A tyrosine stands out near the end of a long strand in our target, a D15 bacterial surface antigen domain-containing protein from Pseudomonadales. A 63-residue minibinder lies alongside that strand. Every structure and outcome here comes from computer prediction, with no experimental check.

Target: MDVLHASALAKGLYTIFDNHRFLGRLQAGGVATNSFEDVPPSLRFFAGGDQSVRGYGYETLSPENENGVPVGGRFLLVGSVEYQYQFADQWRAALFVDHGNAVNDLFDPLATGAGIGLRWISPVGPLRLDVAKGLNPEFGGGWRIHFSMGPEL

Starting binder: GPPRFYRLFILEVTTPDRSVRIYAVADNDDPVVPLIFLNDRPLSSPEAVERFRELLRRFQAEI

Predicted complex (target, then binder):
Amino acid sequence: MDVLHASALAKGLYTIFDNHRFLGRLQAGGVATNSFEDVPPSLRFFAGGDQSVRGYGYETLSPENENGVPVGGRFLLVGSVEYQYQFADQWRAALFVDHGNAVNDLFDPLATGAGIGLRWISPVGPLRLDVAKGLNPEFGGGWRIHFSMGPEL
Amino acid sequence: GPPRFYRLFILEVTTPDRSVRIYAVADNDDPVVPLIFLNDRPLSSPEAVERFRELLRRFQAEI
């Protein structure tokens, strides 16, 4: 099986007046192969979750088999914009929109999630709590709480 | 303080017998210093690796 797997991630972090922060994230990926059915799931693409499209479950955005089970896509496209305001020495509020999917066709529809969050600059590292709405019920979107730790890289 | 703009880029391409990974980080005033691996072996000089690590530490400190 001949396989070419490519992925890219771009992030930007813009801070102005010390307390306004804008974050952008773009993810893209693709697999080129002569036999996609034989590509292991670990080389396929999935979207959804707190580092992807919030408001959707972890790795639930992908093409599905006949039983509605995510099986992974040929392509990944995800974008995110987030604004953060530092309202206290260790605390930021966040507002975000995420847009993306894992798909077999680049014209397939993308999912949208949006929400708000809280960021704690703690002694043990950054902590993030998000409440998000997945705006596309057809992709399983709904209200979700996302919790994560560590740098936002 | 003055505006700060940090940028991070990662590209990975893999075939059965090769992999290429490119990392880059930049801020306002520093030149981009890419860190390139071929089959998990660095192609960049030790000086470039150290400069990349310094810029990445600055980026992480802004979080």

The binder's first strand pairs backbone to backbone with the target from H5 to T15, while its tail reaches target R21 and the target's C-terminus. Each candidate mutates the working design, our best binder so far.

Q: Binder R7 grazes target K11 and G12, while binder I63 packs against target P126, P151 and E152. Would R7Y and I63Y be worth keeping?

A: Not especially; predicted binding barely changes. Y7 remains peripheral, and Y63 rests on target L13 and R21, perhaps trading one patch for an equivalent one.

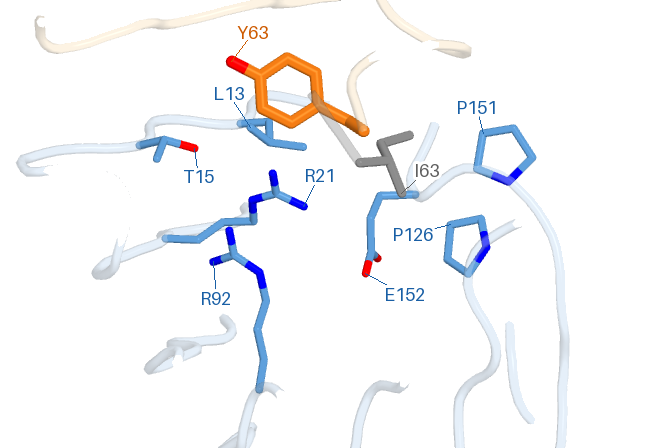
I63Y near target L13, R21 and P151, with the old side chain gray, the new one orange and target residues blue. Here and below, any dashes link polar atoms that lie close in one sampled model; some don't hold up in repeat predictions, and the text doesn't count them.

Q: Binder L8 pairs with and leans on target K11, and binder E12 pairs with target S7. Are L8I and E12H worth it?

A: Not for binding; no change is expected. Both backbone bonds survive, and I8 also reaches target L153. The similar isoleucine seems an adequate substitute for leucine.

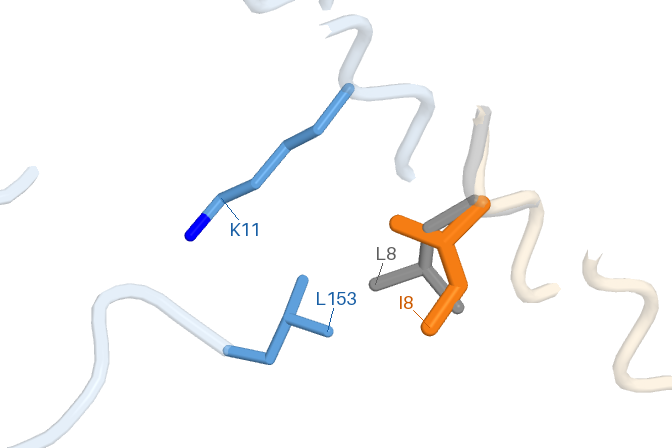
L8I beside target K11 and L153.

Q: Binder P3 rests on target Y14 and I16, and binder I63 on target P126, P151 and E152. Does the binder do better with P3N and I63Q?

A: Yes, it is predicted to bind better, and this becomes the working design. N3 hydrogen-bonds to the backbone of target F17, and binder P2 now pairs with target F17 and D18. Q63 packs against target L13 and P151 and bonds to the E152 backbone. Amide side chains suit exposed backbone groups, though either mutation could account for the gain.

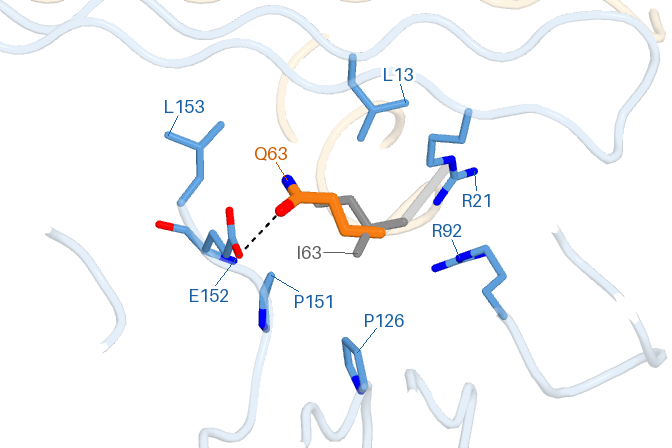
I63Q among target L13, P151 and E152.

Q: Binder R7 now lies against target Y14, and binder V13 against target L4. What should we expect from R7L and V13H?

A: Binding is likely much impaired. The binder shifts, L7 meets target A10, and binder P2 slips from target F17 and D18 to T15. H13 still touches target L4, but the pair apparently unsettles the strand alignment.

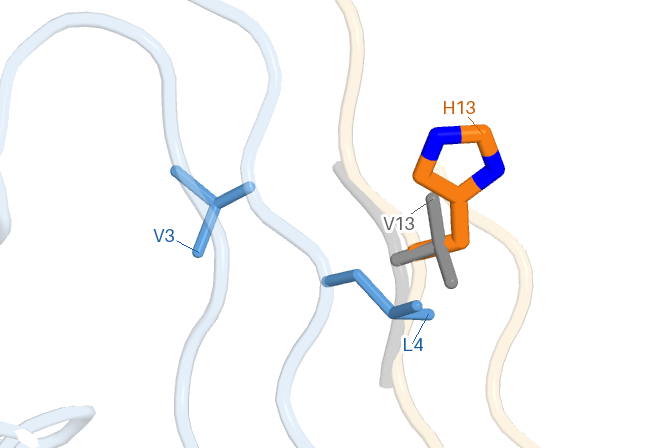
V13H near target V3 and L4, with the old binder laid onto the new pose.

Q: Binder F9 skims target A8 through A10, and binder Q63 bonds to the target E152 backbone. Do F9M and Q63Y strengthen or weaken binding?

A: They are predicted to weaken it. M9 makes little contact, and Y63 packs against target L13, R21 and E152 without glutamine's hydrogen bond. Binder R4 also loses its salt bridge to target D18. The ring may be a poor replacement for the amide.

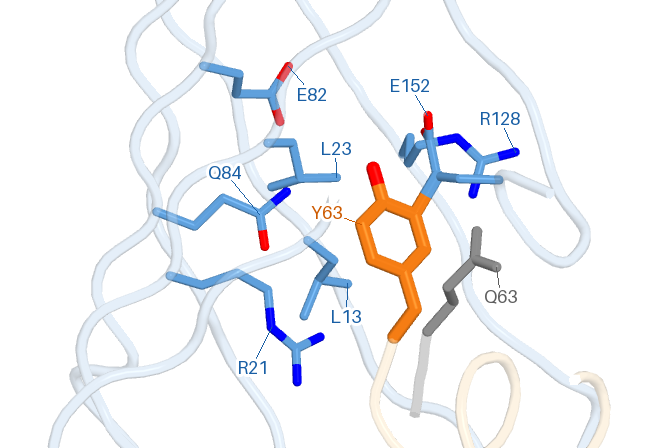
Q63Y near target L13, R21 and E152.

Q: Binder P2 holds target F17 and D18, while binder L8 pairs with target K11 and touches L153. Would P2L and L8E be worth adopting?

A: No, predicted binding declines sharply. L2 moves to target Y14, and E8 pairs with target L9 instead of K11, suggesting a slipped strand. Losing proline's rigidity or putting charge beside a leucine could each contribute.

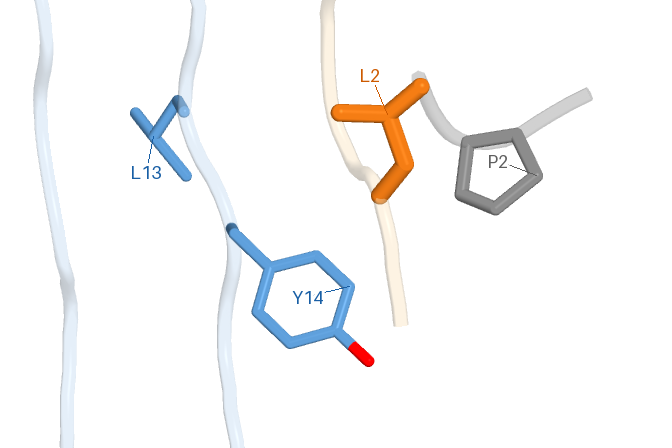
P2L near target L13 and Y14, with the old binder laid onto the new pose.

Q: Binder E12 pairs with target S7, and binder E62 forms a salt bridge with target R21. How about E12Y and E62D?

A: No change in binding is expected. Y12 keeps the backbone pairing, and D62 keeps the salt bridge. Charge seems to matter more than length at position 62.

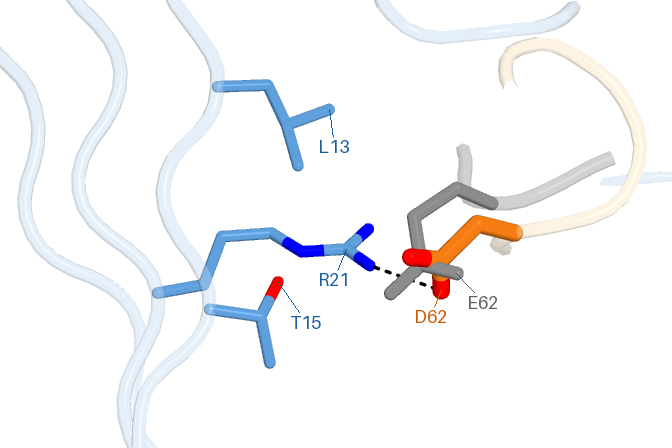
E62D near target T15 and R21.

Q: Binder Q60 touches target P151 and bonds to the L153 backbone, while binder E62 engages target R21. Is binding better with Q60Y and E62K?

A: No, the prediction is worse. Y60 keeps the packing but loses the hydrogen bond, and K62 hardly meets target R21. Replacing an attraction with like charges is a plausible cost, as is the missing bond.

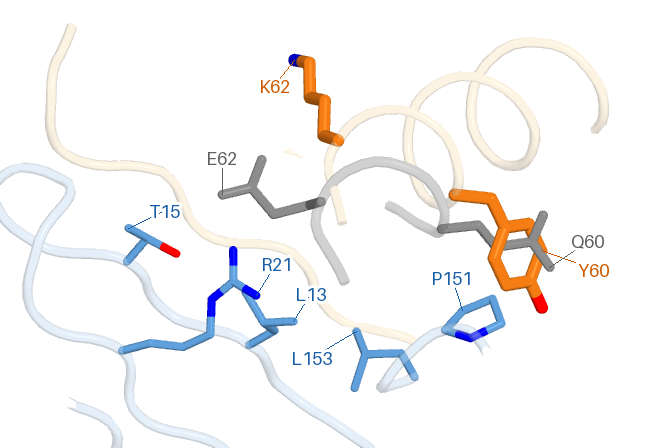
Q60Y and E62K near target R21, P151 and L153.

Q: Binder G1 brushes target D18, and binder R4 pairs with target T15 and forms a salt bridge with D18. What is the outlook for G1Y and R4M?

A: Binding is likely impaired. Y1 finds no lasting partner. M4 keeps target T15 but cannot form the salt bridge, and binder P2 releases target F17 and D18. Arginine may help anchor this end, despite lying near the positive target R21.

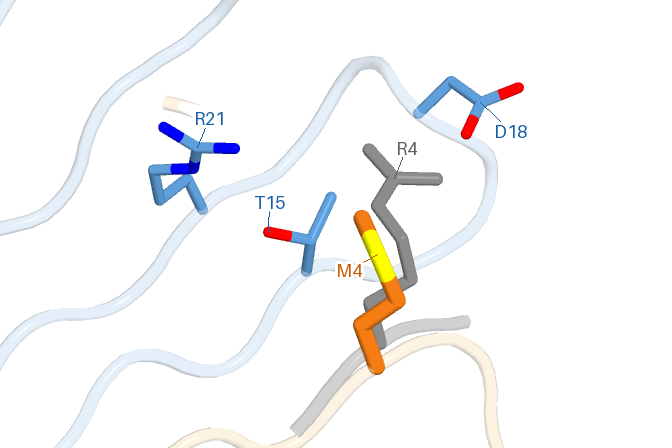
R4M beside target T15, D18 and R21.

Q: Binder I10 pairs with and packs against target L9, and binder E12 pairs with target S7. Which way do I10T and E12G move binding?

A: Neither way; predicted binding stays about the same. T10 gives up the packing, but both backbone bonds persist. This stretch appears to rely mostly on its main chain.

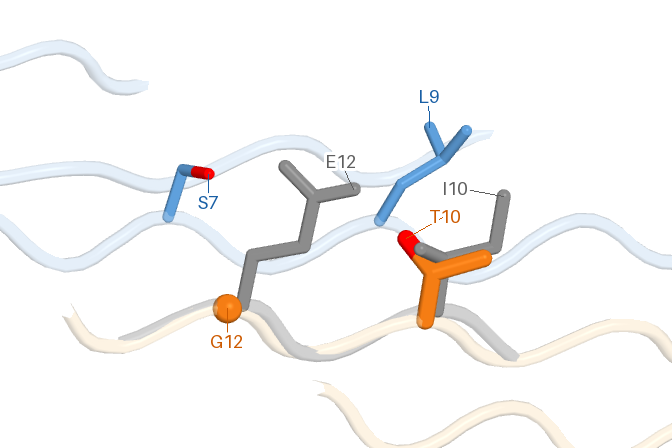
I10T and E12G opposite target S7 and L9.

Q: Binder R7 rests on target Y14, and binder Q60 contacts target P151 and the L153 backbone. Would R7E and Q60R be worth keeping?

A: Yes, predicted binding improves, and both enter the working design. E7 adds a hydrogen bond to target Y14, whose hydroxyl is a natural partner for a carboxylate. R60 retains glutamine's contacts and also packs against target L153, probably helped by its length. Their separate contributions are unknown.

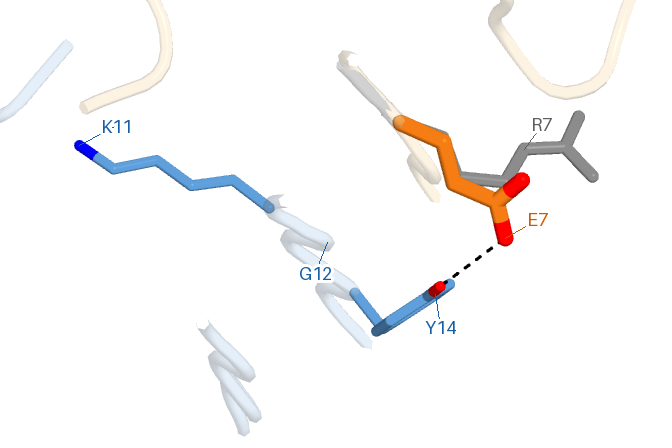
R7E near target K11, G12 and Y14.

Q: Binder L8 pairs with target K11 and touches L153, and binder T14 pairs with target H5. Are L8Y and T14I worth it?

A: Probably not; binding is predicted to fall steeply. Both positions keep their contacts, so local interactions do not explain it. Farther away, binder P2 and R4 lose their links to target D18.

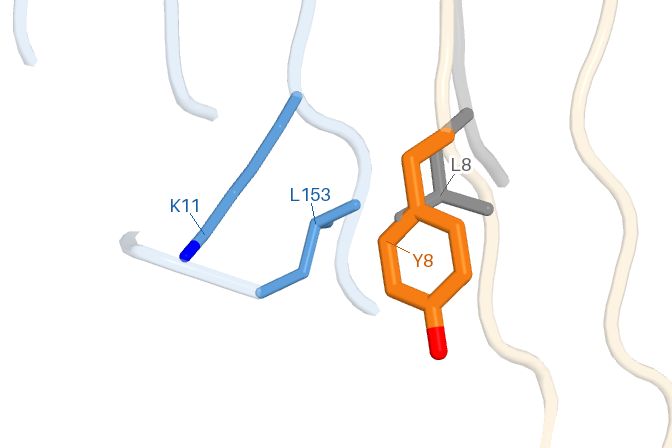
L8Y beside target K11 and L153.

Q: Binder F9 grazes target L9 and A10, and binder T14 pairs with target H5. Does binding improve with F9L and T14I?

A: No, it is predicted to be far worse. L9 in the binder settles against target A10 and I14 keeps its pairing, but binder V13 leaves target L4. Suspicion falls on the recurring T14I, although we have not seen it alone.

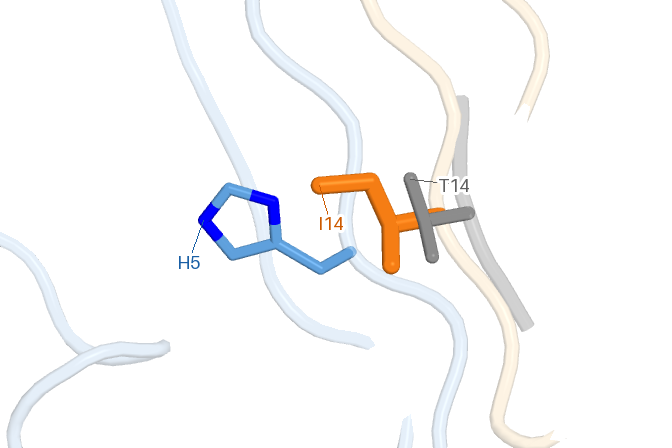
T14I opposite target H5.

Q: Binder E7 hydrogen-bonds to target Y14, and binder T14 pairs with target H5. What do we expect of E7L and T14I?

A: Binding is likely much impaired. In a different pose, L7 touches target A10 and I14 pairs with target V3. Both candidates with leucine at position 7 move, so either mutation could be disturbing the alignment.

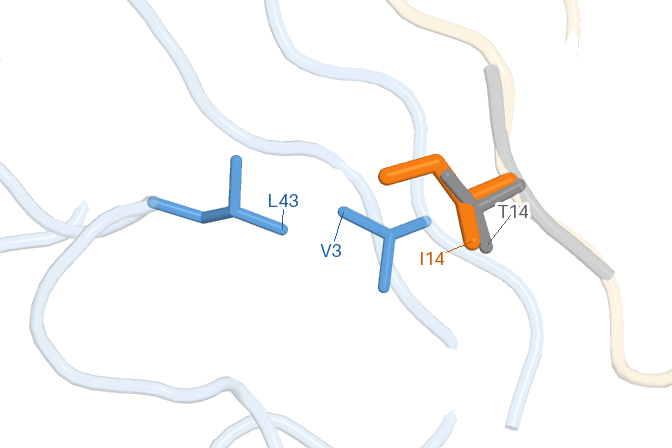
T14I near target V3 and L43, with the old binder laid onto the new pose.

Q: Binder Y6 pairs with target L13, while binder Q63 packs against target L13 and P151 and bonds to E152. Do Y6V and Q63A strengthen or weaken binding?

A: They are predicted to weaken it. V6 stays paired, but A63 makes only glancing contacts, and the salt bridges to target D18 and R21 disappear. Alanine is probably too short to secure the tail.

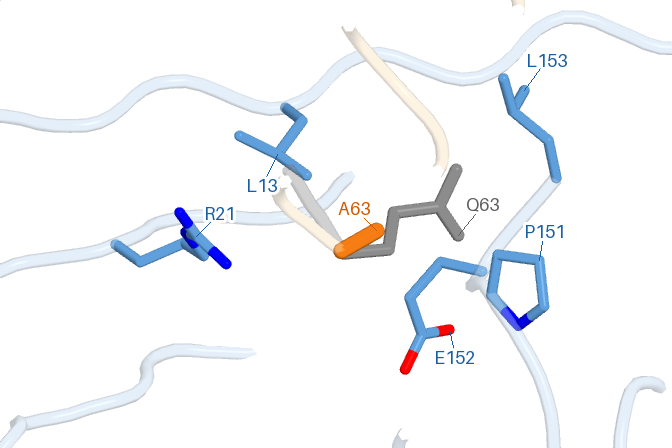
Q63A among target L13, P151 and E152.

Q: Binder Y6 and T14 pair with target L13 and H5, respectively. Would Y6L and T14N be worth adopting?

A: No, predicted binding declines. Both pairings hold and L6 adds packing against target L13 and L153, but binder R60 loses its packing against target L153 and binder R4 its salt bridge. Asparagine's weaker preference for strands may also matter.

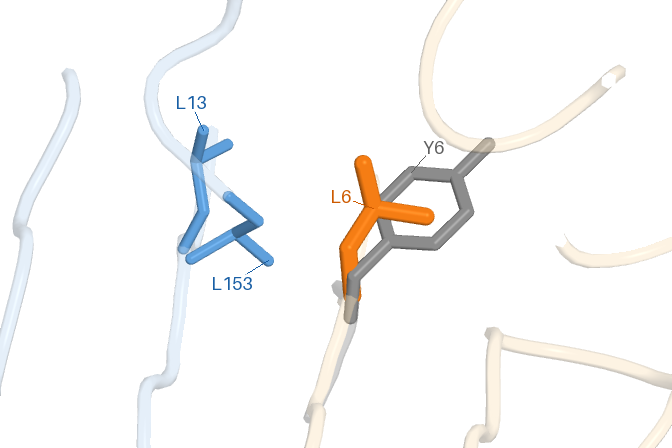
Y6L beside target L13 and L153.

The best design carries P3N, R7E, Q60R and I63Q. It is predicted to bind better than the start, with a confidently modelled interface.

Final binder: GPNRFYELFILEVTTPDRSVRIYAVADNDDPVVPLIFLNDRPLSSPEAVERFRELLRRFRAEQ

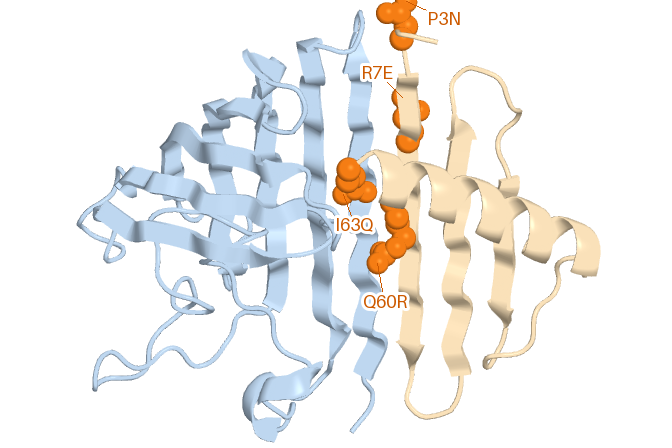
The final complex, with the target pale blue, the binder pale orange and side chains that differ from the start as orange spheres.

So what does this target want? The predictions favor a binder strand paired along target H5 to T15 and secured at both ends. Near target F17 and D18, they favor binder P2, an amide at position 3 and a positive side chain at 4. Binder position 7 suits a hydrogen-bond acceptor for target Y14, position 8 a leucine or isoleucine, and position 14 threonine, while 10 and 12 are tolerant. In the tail, they favor arginine at 60 for target L153, an acid at 62 for target R21, and glutamine at 63 for the target E152 backbone.

They disfavor leucine at binder positions 2 and 7, glutamate or tyrosine at 8, replacing Y6 or T14, lysine at 62, and alanine or tyrosine at 63. Because every mutation came with a partner, each preference remains an inference.